# An antibody against a pyridoxamine 5'-phosphate oxidase domain

The binder covers a surface formed by two helical stretches, nearby loops and a few strand residues, mixing hydrophobic and polar side chains. It belongs to the target, a pyridoxamine 5'-phosphate oxidase N-terminal domain-containing protein.

Target: MNEVVKFLQENPVQYLATVGCDGKAKCHPFMFAGELGGKLWFCTNNQKDVYKDMQSNPNIEVSVSSPAYAWIRLSGEAVFENNMDAKKMCIQNPIVKGQYGDATNPIFEVFYLKNAHAVIADFSGNPPKEYNL

Starting antibody Fv: VH: EVQLVQSGAEVKKPGESLKISCKGSGYTFTDFLIGWVRQMPGKGLEWMGIIRPGNSDTRYSPSFQGQVTISADKSITTAYLQWSSLKASDTAMYYCARGLAGVLLHRYDLWGQGTLVTVSS VL: DIVMTQTPLSSPVTLGQPASISCRSSQSLRYNNVLTFLSWLQQRPGQPPRLLIYEAFNRASGVPDRFSGSGAGTDFTLKISRVEAEDVGVYYCMQLLDYPYTFGGGTKVEIK

Predicted starting complex, target first:
Amino acid sequence: MNEVVKFLQENPVQYLATVGCDGKAKCHPFMFAGELGGKLWFCTNNQKDVYKDMQSNPNIEVSVSSPAYAWIRLSGEAVFENNMDAKKMCIQNPIVKGQYGDATNPIFEVFYLKNAHAVIADFSGNPPKEYNL
Amino acid sequence: EVQLVQSGAEVKKPGESLKISCKGSGYTFTDFLIGWVRQMPGKGLEWMGIIRPGNSDTRYSPSFQGQVTISADKSITTAYLQWSSLKASDTAMYYCARGLAGVLLHRYDLWGQGTLVTVSS
Amino acid sequence: DIVMTQTPLSSPVTLGQPASISCRSSQSLRYNNVLTFLSWLQQRPGQPPRLLIYEAFNRASGVPDRFSGSGAGTDFTLKISRVEAEDVGVYYCMQLLDYPYTFGGGTKVEIK
């Protein structure tokens, strides 16, 4: 958990894959919001295609590389929840605050990953590190 | 081709109303926030506020809250800045700028050409 | 409100020589020790502002490599390695950490 959270926080420009409503792969710029209550939280806008995709099929994967050419693949099922503590955590990010103003914005949605699995790998020749979250 | 085009210069008297416009083209307008910036004659830049055109979600600098209205009409890809009663101190250049919505980093990467508003008796 | 202080107010430079502009914020502009919410803007005479540098270090698209940003926390610098005639104008730093967003007072770069 700590290593996954650290990797995501240190590499904030991420990409989130969804299954589109048309059945095709979609890839969206995204940012990890933080850990709360043992869960990995993200946020989005309920007017976006990525939100609609996750309503239709909650299976997603997040990926990002570090400047040192390590990478993470984080998969799981998106669970949307009207959780004010999670929203307040997400809004602490200046990019998120810039988008939504405050945690009460009606288009502002938060979700966590259920049955999350993470793989952190690099080119060192060492085995990838795996996490069930 | 990606641009913000603002309405032309305005000469007004104190007490008159005014609505100036900022039209976005060459990109998906509702994917981005639009901010407004004031530059008083010979002075620096002041952030006035921002709007998400897709749902008209708006946030103002405290200095401008209640002084202006920011709005948008997404059907014509246009944002607006409006005064109900102009003051001489509103004489300034007004810029709109595109803030990236859905992009992880906020940057104001595209600016309109400016609208000069002159308010004098 | 986060106060942004720029120095100098005016920077006359000889064509082809370097220029250096300082910006100080009243609080750290870092988030998660990796994100820095500072931008540099250029305003040429009679023109709107133009984004030069975002996140303190990164050149915007189409910005020549003679422009570079540096700094950390509260102290930031914009450098022009070799000033060209087209670089004349006023330069502003801008913080994007928290509302209301704020600008420095500007630094005028001019050719001696």
């Amino acid at each position: 958990m700590n290593e996954v959270v650290k990797f995501l926080q240190e590499n904030p420009v991420q990409y989130l894959a969804t299954v589109g409503c048309d059945g095709k792969a979609k890839c969206h710029p995204f940012m990890f919001a933080g850990e709360l209550g043992g869960k990995l939280w993200f946020c989005t806008n309920n007017q976006k295609d990525v939100y609609k995709d996750m309503q239709s099929n909650p299976n997603i994967e997040v990926s990002v590389s570090s400047p040192a050419y390590a990478w993470i693949r984080l998969s799981g099922e998106a669970v949307f929840e009207n959780n004010m503590d999670a929203k307040k955590m997400c809004i602490q990010n200046p990019i998120v605050k810039g988008q939504y103003g405050d945690a009460t914005n009606p288009i502002f949605e938060v979700f966590y990953l259920k049955n999350a699995h993470a793989v952190i790998a690099d080119f060192s020749g060492n085995p990838p590190k795996e996490y069930n979250l | 081709e990606v641009q913000l085009v603002q309405s032309g210069a305005e000469v007004k008297k104190p007490g008159e109303s005014l609505k100036i416009s900022c039209k976005g083209s060459g990109y998906t307008f509702t994917d981005f926030l639009i901010g407004w910036v004031r530059q008083m004659p010979g002075k620096g830049l002041e952030w006035m506020g921002i709007i998400r055109p897709g749902n008209s979600d708006t946030r103002y600098s405290p200095s401008f809250q209640g002084q202006v209205t920011i709005s948008a009409d997404k059907s014509i890809t246009t944002a607006y800045l409006q005064w109900s009663s102009l003051k001489a101190s509103d004489t300034a250049m007004y810029y709109c700028a595109r803030g990236l919505a859905g992009v992880l980093l906020h940057r104001y990467d595209l600016w309109g050409q400016g609208t000069l508003v002159t308010v004098s008796s | 409100d986060i106060v942004m202080t720029q120095t100098p107010l005016s920077s006359p430079v000889t064509l082809g020589q370097p220029a250096s502009i300082s910006c100080r914020s009243s609080q750290s502009l870092r988030y998660n020790n990796v994100l820095t919410f500072l931008s540099w803007l250029q305003q040429r005479p009679g023109q709107p502002p133009r984004l030069l540098i975002y996140e303190a270090f990164n050149r915007a698209s189409g910005v020549p490599d003679r422009f570079s940003g540096s700094g950390a926390g509260t102290d930031f610098t914009l450098k022009i390695s070799r000033v060209e005639a087209e670089d004349v104008g006023v330069y502003y730093c801008m913080q994007l950490l928290d509302y209301p967003y704020t600008f420095g007072g500007g630094t005028k770069v001019e050719i001696k």

All structures and outcomes here are computed predictions, untested by experiment. Numbering runs sequentially along each chain. Each step modifies the incumbent, the best design so far, and is compared with it.

## The loops around target Pro94 to Asp102

Problem 1: What follows from leucine in place of heavy-chain His106 and tyrosine in place of light-chain Leu97?

Solution: Predicted affinity rises sharply, and both substitutions carry forward. Leu106 grazes target Gly98 and Gln99, where histidine grazed Ile95 and Gly98, and Tyr97 rests on target Pro94 as leucine did. Heavy-chain Gly102 gains a backbone hydrogen bond to target Gln99, and heavy-chain Val103 meets target Pro29, suggesting a better-seated CDR-H3.

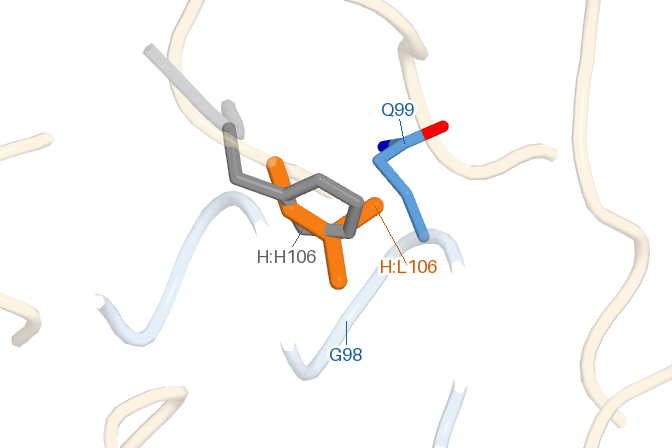
Leucine (orange) in place of heavy-chain His106 (gray), beside target Gly98 and Gln99 (blue). The close-ups each come from a single predicted structure, whose polar contacts are dashed; a bond that most other predictions lack is treated as absent in the text.

Problem 2: What about aspartate in place of light-chain Phe37 and glutamate in place of light-chain Asp98?

Solution: Predicted binding is far weaker, with no reliable placement of the antibody. Phe37 covered target Pro94 and Ile95, while Asp98 formed a salt bridge with target Lys97. Glutamate preserves that charge, so the likelier cause is aspartate facing a hydrophobic patch.

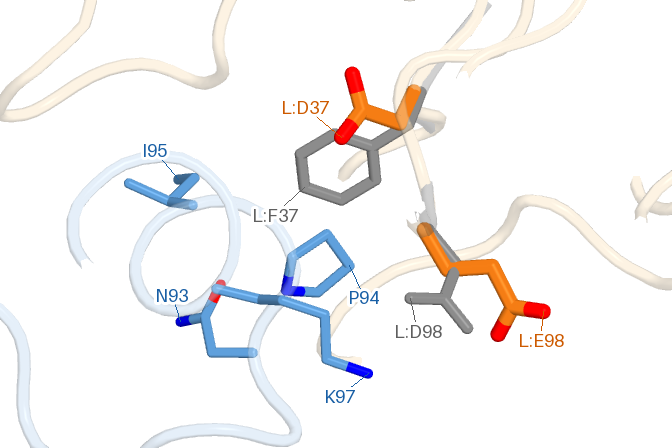
Aspartate and glutamate in place of light-chain Phe37 and Asp98, overlaid on the earlier pose, near target Pro94, Ile95 and Lys97.

Problem 3: How does tyrosine in place of light-chain Phe37 fare with valine in place of light-chain Tyr99?

Solution: This is expected to be a much weaker binder, and its pose is uncertain. Tyr99 lay against target Lys97 and Gly98, hydrogen-bonding to the latter's backbone. Valine cannot make that side-chain bond, and a hydroxyl at position 37 may suit the hydrophobic patch poorly.

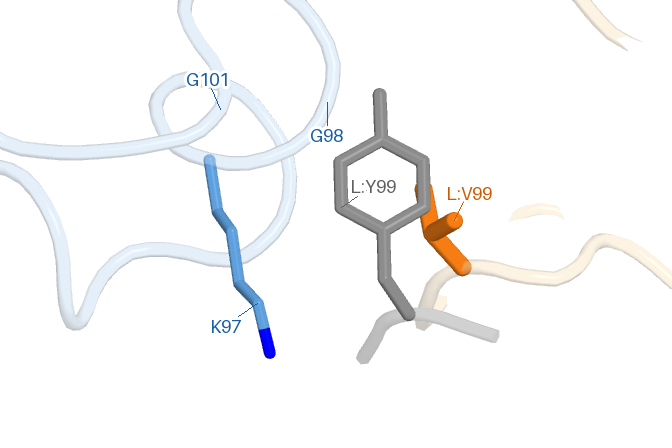
Valine in place of light-chain Tyr99, near target Lys97, Gly98 and Gly101.

Problem 4: What comes of lysine in place of heavy-chain Arg59 and aspartate in place of light-chain Tyr99?

Solution: The modelled interface deteriorates. Lysine keeps neither arginine's packing against target Gly101 nor its salt bridge to target Asp102, and Asp99 only brushes target Lys97. Positive charge alone may not replace arginine's reach and shape.

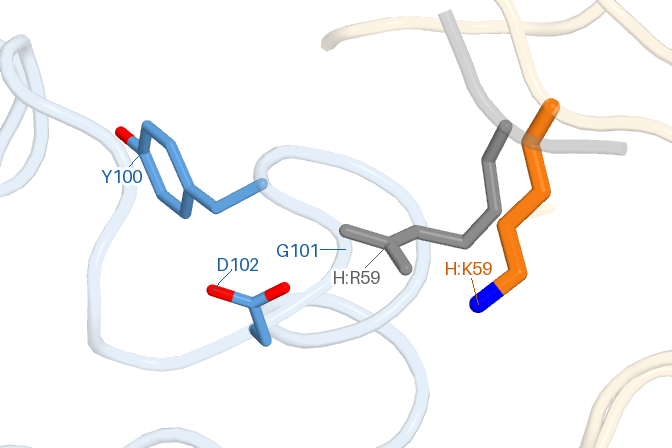
Lysine in place of heavy-chain Arg59, near target Gly101 and Asp102.

Problem 5: And valine in place of heavy-chain Leu106, with alanine in place of light-chain Tyr97?

Solution: Predicted affinity hardly moves, so the incumbent stays. Both smaller side chains lose contact, but heavy-chain Leu100 now meets target Gly98 and Gln99, and heavy-chain Leu105 meets target Val13, perhaps compensating.

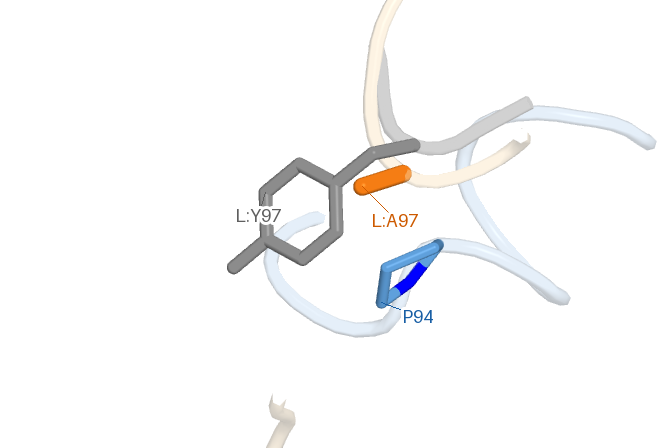
Alanine in place of light-chain Tyr97, beside target Pro94.

Problem 6: What happens with valine in place of heavy-chain Arg52 and glutamate in place of heavy-chain Arg59?

Solution: Predicted affinity falls steeply, and no dependable pose emerges. Arg52 hydrogen-bonded to target Gln99, through both backbone and side chain, and leaned on target Ile107. Valine cannot supply those bonds, while glutamate probably repels target Asp102.

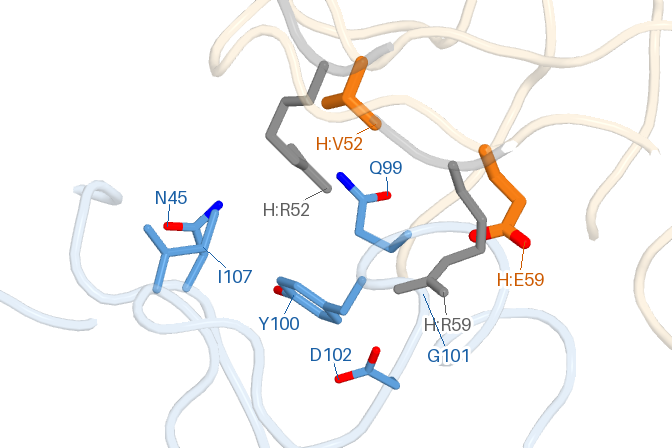
Valine and glutamate in place of heavy-chain Arg52 and Arg59, near target Gln99, Asp102 and Ile107.

## Target Gly98 and the neighbouring hydrophobic patches

Problem 7: How does asparagine in place of heavy-chain Leu33 fare with glutamine in place of light-chain Tyr97?

Solution: The pair is predicted to weaken binding. Asn33 hydrogen-bonds to the backbone of target Gly98, which leucine only skimmed. However, Gln97 loosens contact with target Pro94, and heavy-chain Arg52 leaves target Ile107. Lost packing may outweigh the new bond.

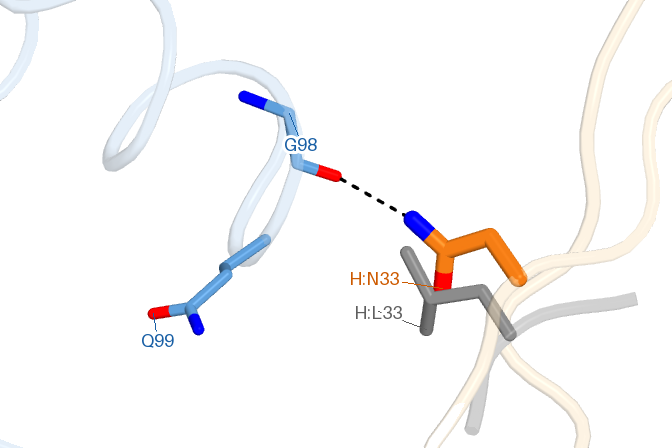
Asparagine in place of heavy-chain Leu33, beside target Gly98 and Gln99.

Problem 8: What about leucine in place of heavy-chain Gly99 and serine in place of light-chain Phe57?

Solution: The modelled interface improves, making this the incumbent. Leu99 just reaches target Gly98, unlike glycine, while neither residue at position 57 engages the target. The benefit may be indirect: heavy-chain Leu104 and Leu106 gain packing against target Pro12 and Ile95 respectively, although heavy-chain Gly102 loses its hydrogen bond.

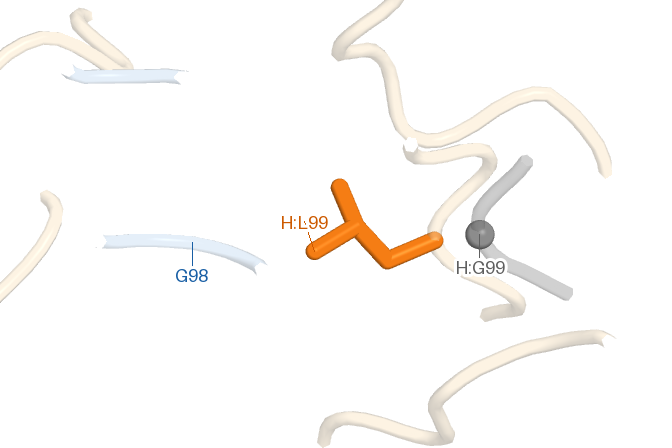
Leucine in place of heavy-chain Gly99, beside target Gly98.

Problem 9: What follows from threonine in place of heavy-chain Arg59 and leucine in place of light-chain Phe37?

Solution: Predicted binding is weaker. Threonine forfeits the salt bridge to target Asp102, and leucine covers target Pro94 but no longer Ile95. Either loss could be responsible.

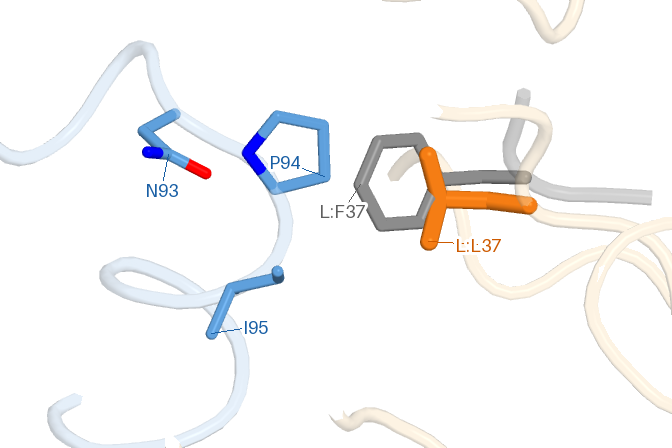
Leucine in place of light-chain Phe37, near target Pro94 and Ile95.

Problem 10: And valine in place of heavy-chain Leu104, with threonine in place of heavy-chain Leu105?

Solution: This step is predicted to strengthen binding, and both substitutions are kept. Val104 retains target Pro12 and Val13 and adds Met31, while Thr105, like leucine, only grazes target Ile95. Compact valine may fit this hydrophobic patch better, though its effect is not isolated.

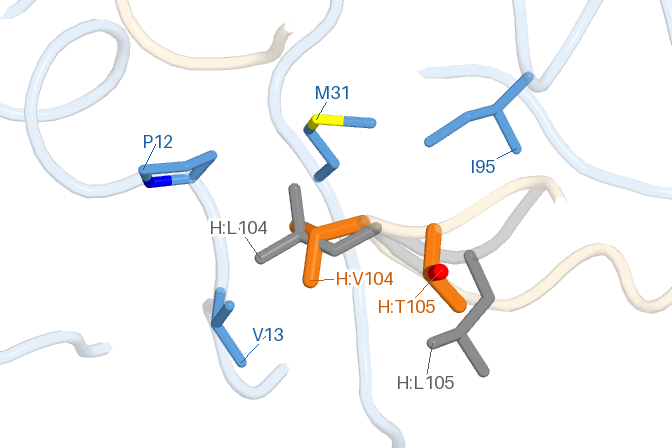
Valine and threonine in place of heavy-chain Leu104 and Leu105, near target Pro12, Val13, Met31 and Ile95.

## The light-chain aromatics and heavy-chain CDR-H1 and CDR-H2

Problem 11: What comes of serine in place of heavy-chain Asp57 and valine in place of light-chain Tyr31?

Solution: Predicted affinity falls. Serine preserves the hydrogen bond to target Asn105, but where tyrosine spanned target Gln92, Asn93 and Pro94, valine reaches only Pro94. Heavy-chain Arg59 also loses its salt bridge, and both losses may contribute.

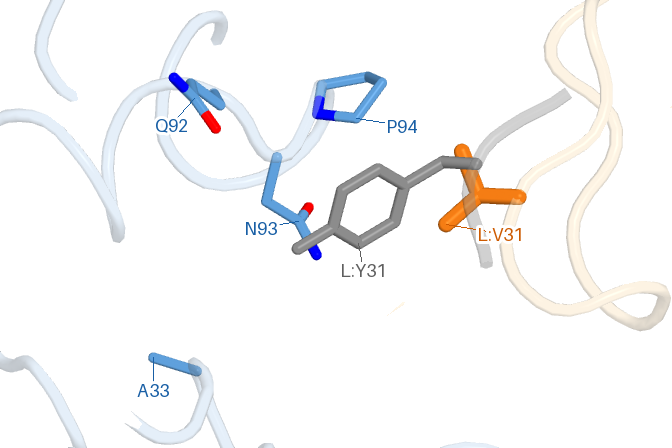
Valine in place of light-chain Tyr31, near target Gln92, Asn93 and Pro94.

Problem 12: What happens with serine in place of heavy-chain Leu106 and glutamine in place of light-chain Tyr99?

Solution: Predicted binding is about the same, and the incumbent stands. Serine eases off target Ile95, while glutamine keeps tyrosine's hydrogen bond to target Gly98. Heavy-chain Arg59 trades its salt bridge for bonds to the target backbone, possibly balancing the losses.

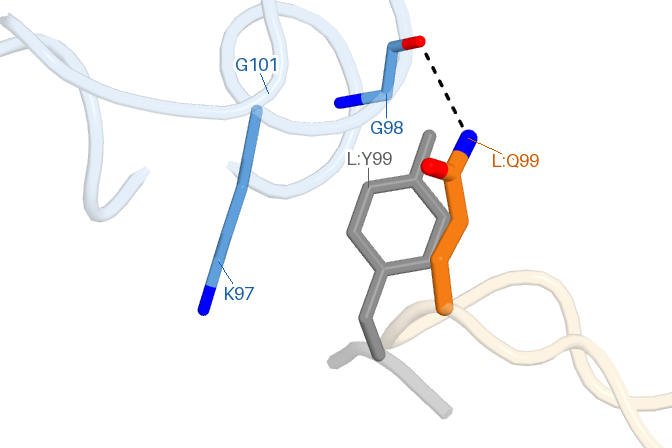
Glutamine in place of light-chain Tyr99, near target Lys97, Gly98 and Gly101.

Problem 13: How about tyrosine in place of light-chain Leu96 and aspartate in place of light-chain Tyr99?

Solution: Predicted affinity stays roughly level, and neither is adopted. Position 96 still skims target Pro94. Asp99 lets go of target Gly98, which heavy-chain Arg59 takes up. This hints that the Tyr99 substitutions were not the main difficulty in steps 3 and 4, although the incumbent has since changed.

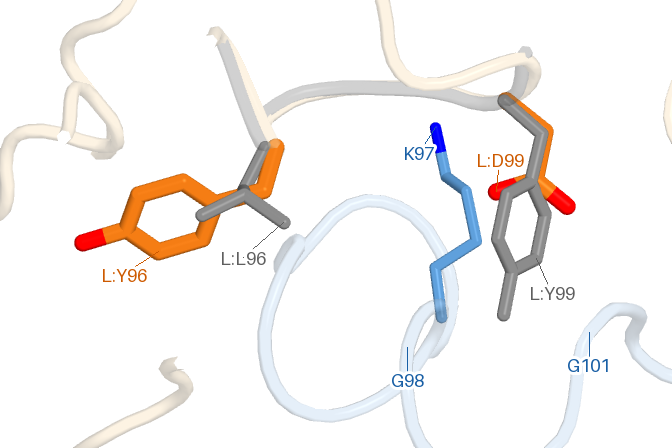
Tyrosine and aspartate in place of light-chain Leu96 and Tyr99, with target Lys97, Gly98 and Gly101.

Problem 14: What follows from glutamine in place of heavy-chain Asp57 and histidine in place of light-chain Phe37?

Solution: A weaker binder is expected. Gln57 still bonds to target Asn105 and His37 still covers target Pro94 and Ile95, so these contacts explain little. Histidine's polarity may matter, as may a lost bond between heavy-chain Arg52 and target Gln99.

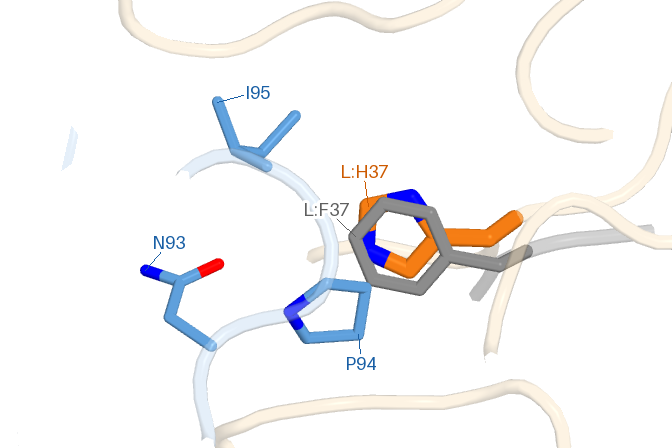
Histidine in place of light-chain Phe37, near target Pro94 and Ile95.

Problem 15: And phenylalanine in place of heavy-chain Leu33, with serine in place of light-chain Asn32?

Solution: The modelled interface deteriorates. Serine, like asparagine, merely brushes target Gln9. Phe33 presses on target Gln99 more than leucine did, but heavy-chain Arg52 loses a hydrogen bond there and heavy-chain Ala101 its packing, suggesting crowding.

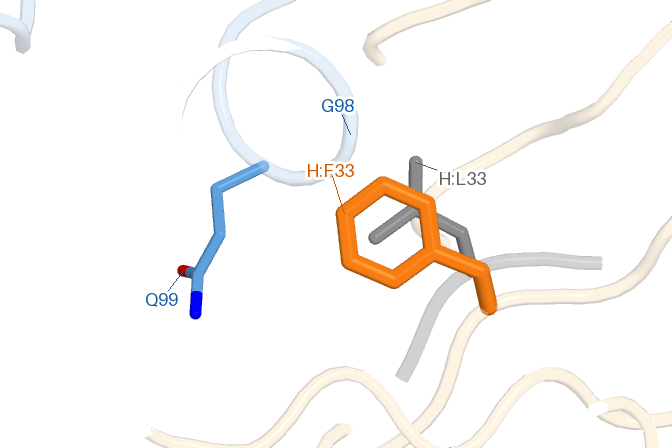
Phenylalanine in place of heavy-chain Leu33, beside target Gly98 and Gln99.

Problem 16: What about histidine in place of heavy-chain Leu33 and asparagine in place of light-chain Tyr31?

Solution: Predicted binding is far weaker. His33 gains hydrogen bonds to the backbone of target Gly98 and Gln99, but heavy-chain Arg52 and light-chain Tyr99 each lose one in that stretch. Asn31 keeps target Pro94 while giving up Gln92 and Asn93. The new bonds apparently cannot repay these losses.

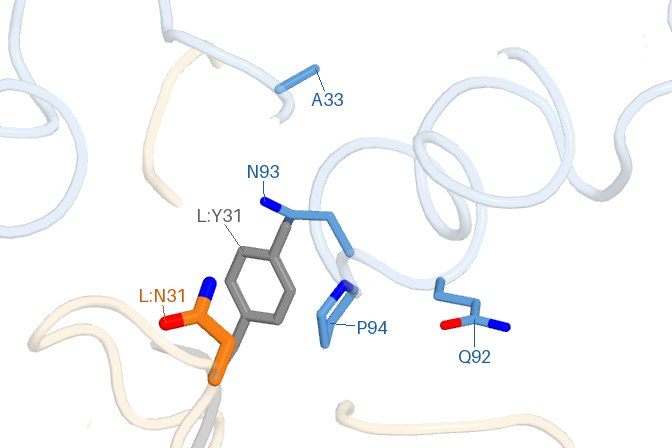
Asparagine in place of light-chain Tyr31, near target Gln92, Asn93 and Pro94.

## The whole interface

The best design is the incumbent from step 10, expected to be a much stronger binder than the start. It carries heavy-chain Leu99, Val104, Thr105 and Leu106, with light-chain Ser57 and Tyr97.

Final design: VH: EVQLVQSGAEVKKPGESLKISCKGSGYTFTDFLIGWVRQMPGKGLEWMGIIRPGNSDTRYSPSFQGQVTISADKSITTAYLQWSSLKASDTAMYYCARLLAGVVTLRYDLWGQGTLVTVSS VL: DIVMTQTPLSSPVTLGQPASISCRSSQSLRYNNVLTFLSWLQQRPGQPPRLLIYEASNRASGVPDRFSGSGAGTDFTLKISRVEAEDVGVYYCMQLYDYPYTFGGGTKVEIK

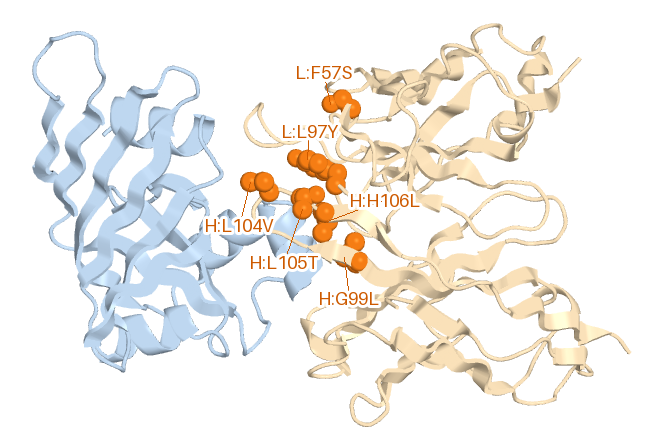
The final complex, with the target pale blue, the binder pale orange and side chains differing from the start as orange spheres.

What does this target want? The predictions favor aromatic cover over target Gln92 to Ile95, from light-chain Tyr31 and the nonpolar ring of light-chain Phe37. They favor heavy-chain Arg52 and Arg59 facing target Gln99 and Asp102, supported by heavy-chain Asp57 at target Asn105 and light-chain Asp98 at target Lys97. Compact hydrophobic residues, heavy-chain Val103 and Val104, suit the patch around target Met31.

Heavy-chain position 106 and light-chain positions 97 and 99 tolerate some variation. Since substitutions come in pairs, individual blame is inferred, but the predictions argue against replacing either arginine, shrinking light-chain Tyr31, making light-chain Phe37 smaller or more polar, or putting polar or aromatic residues at heavy-chain position 33.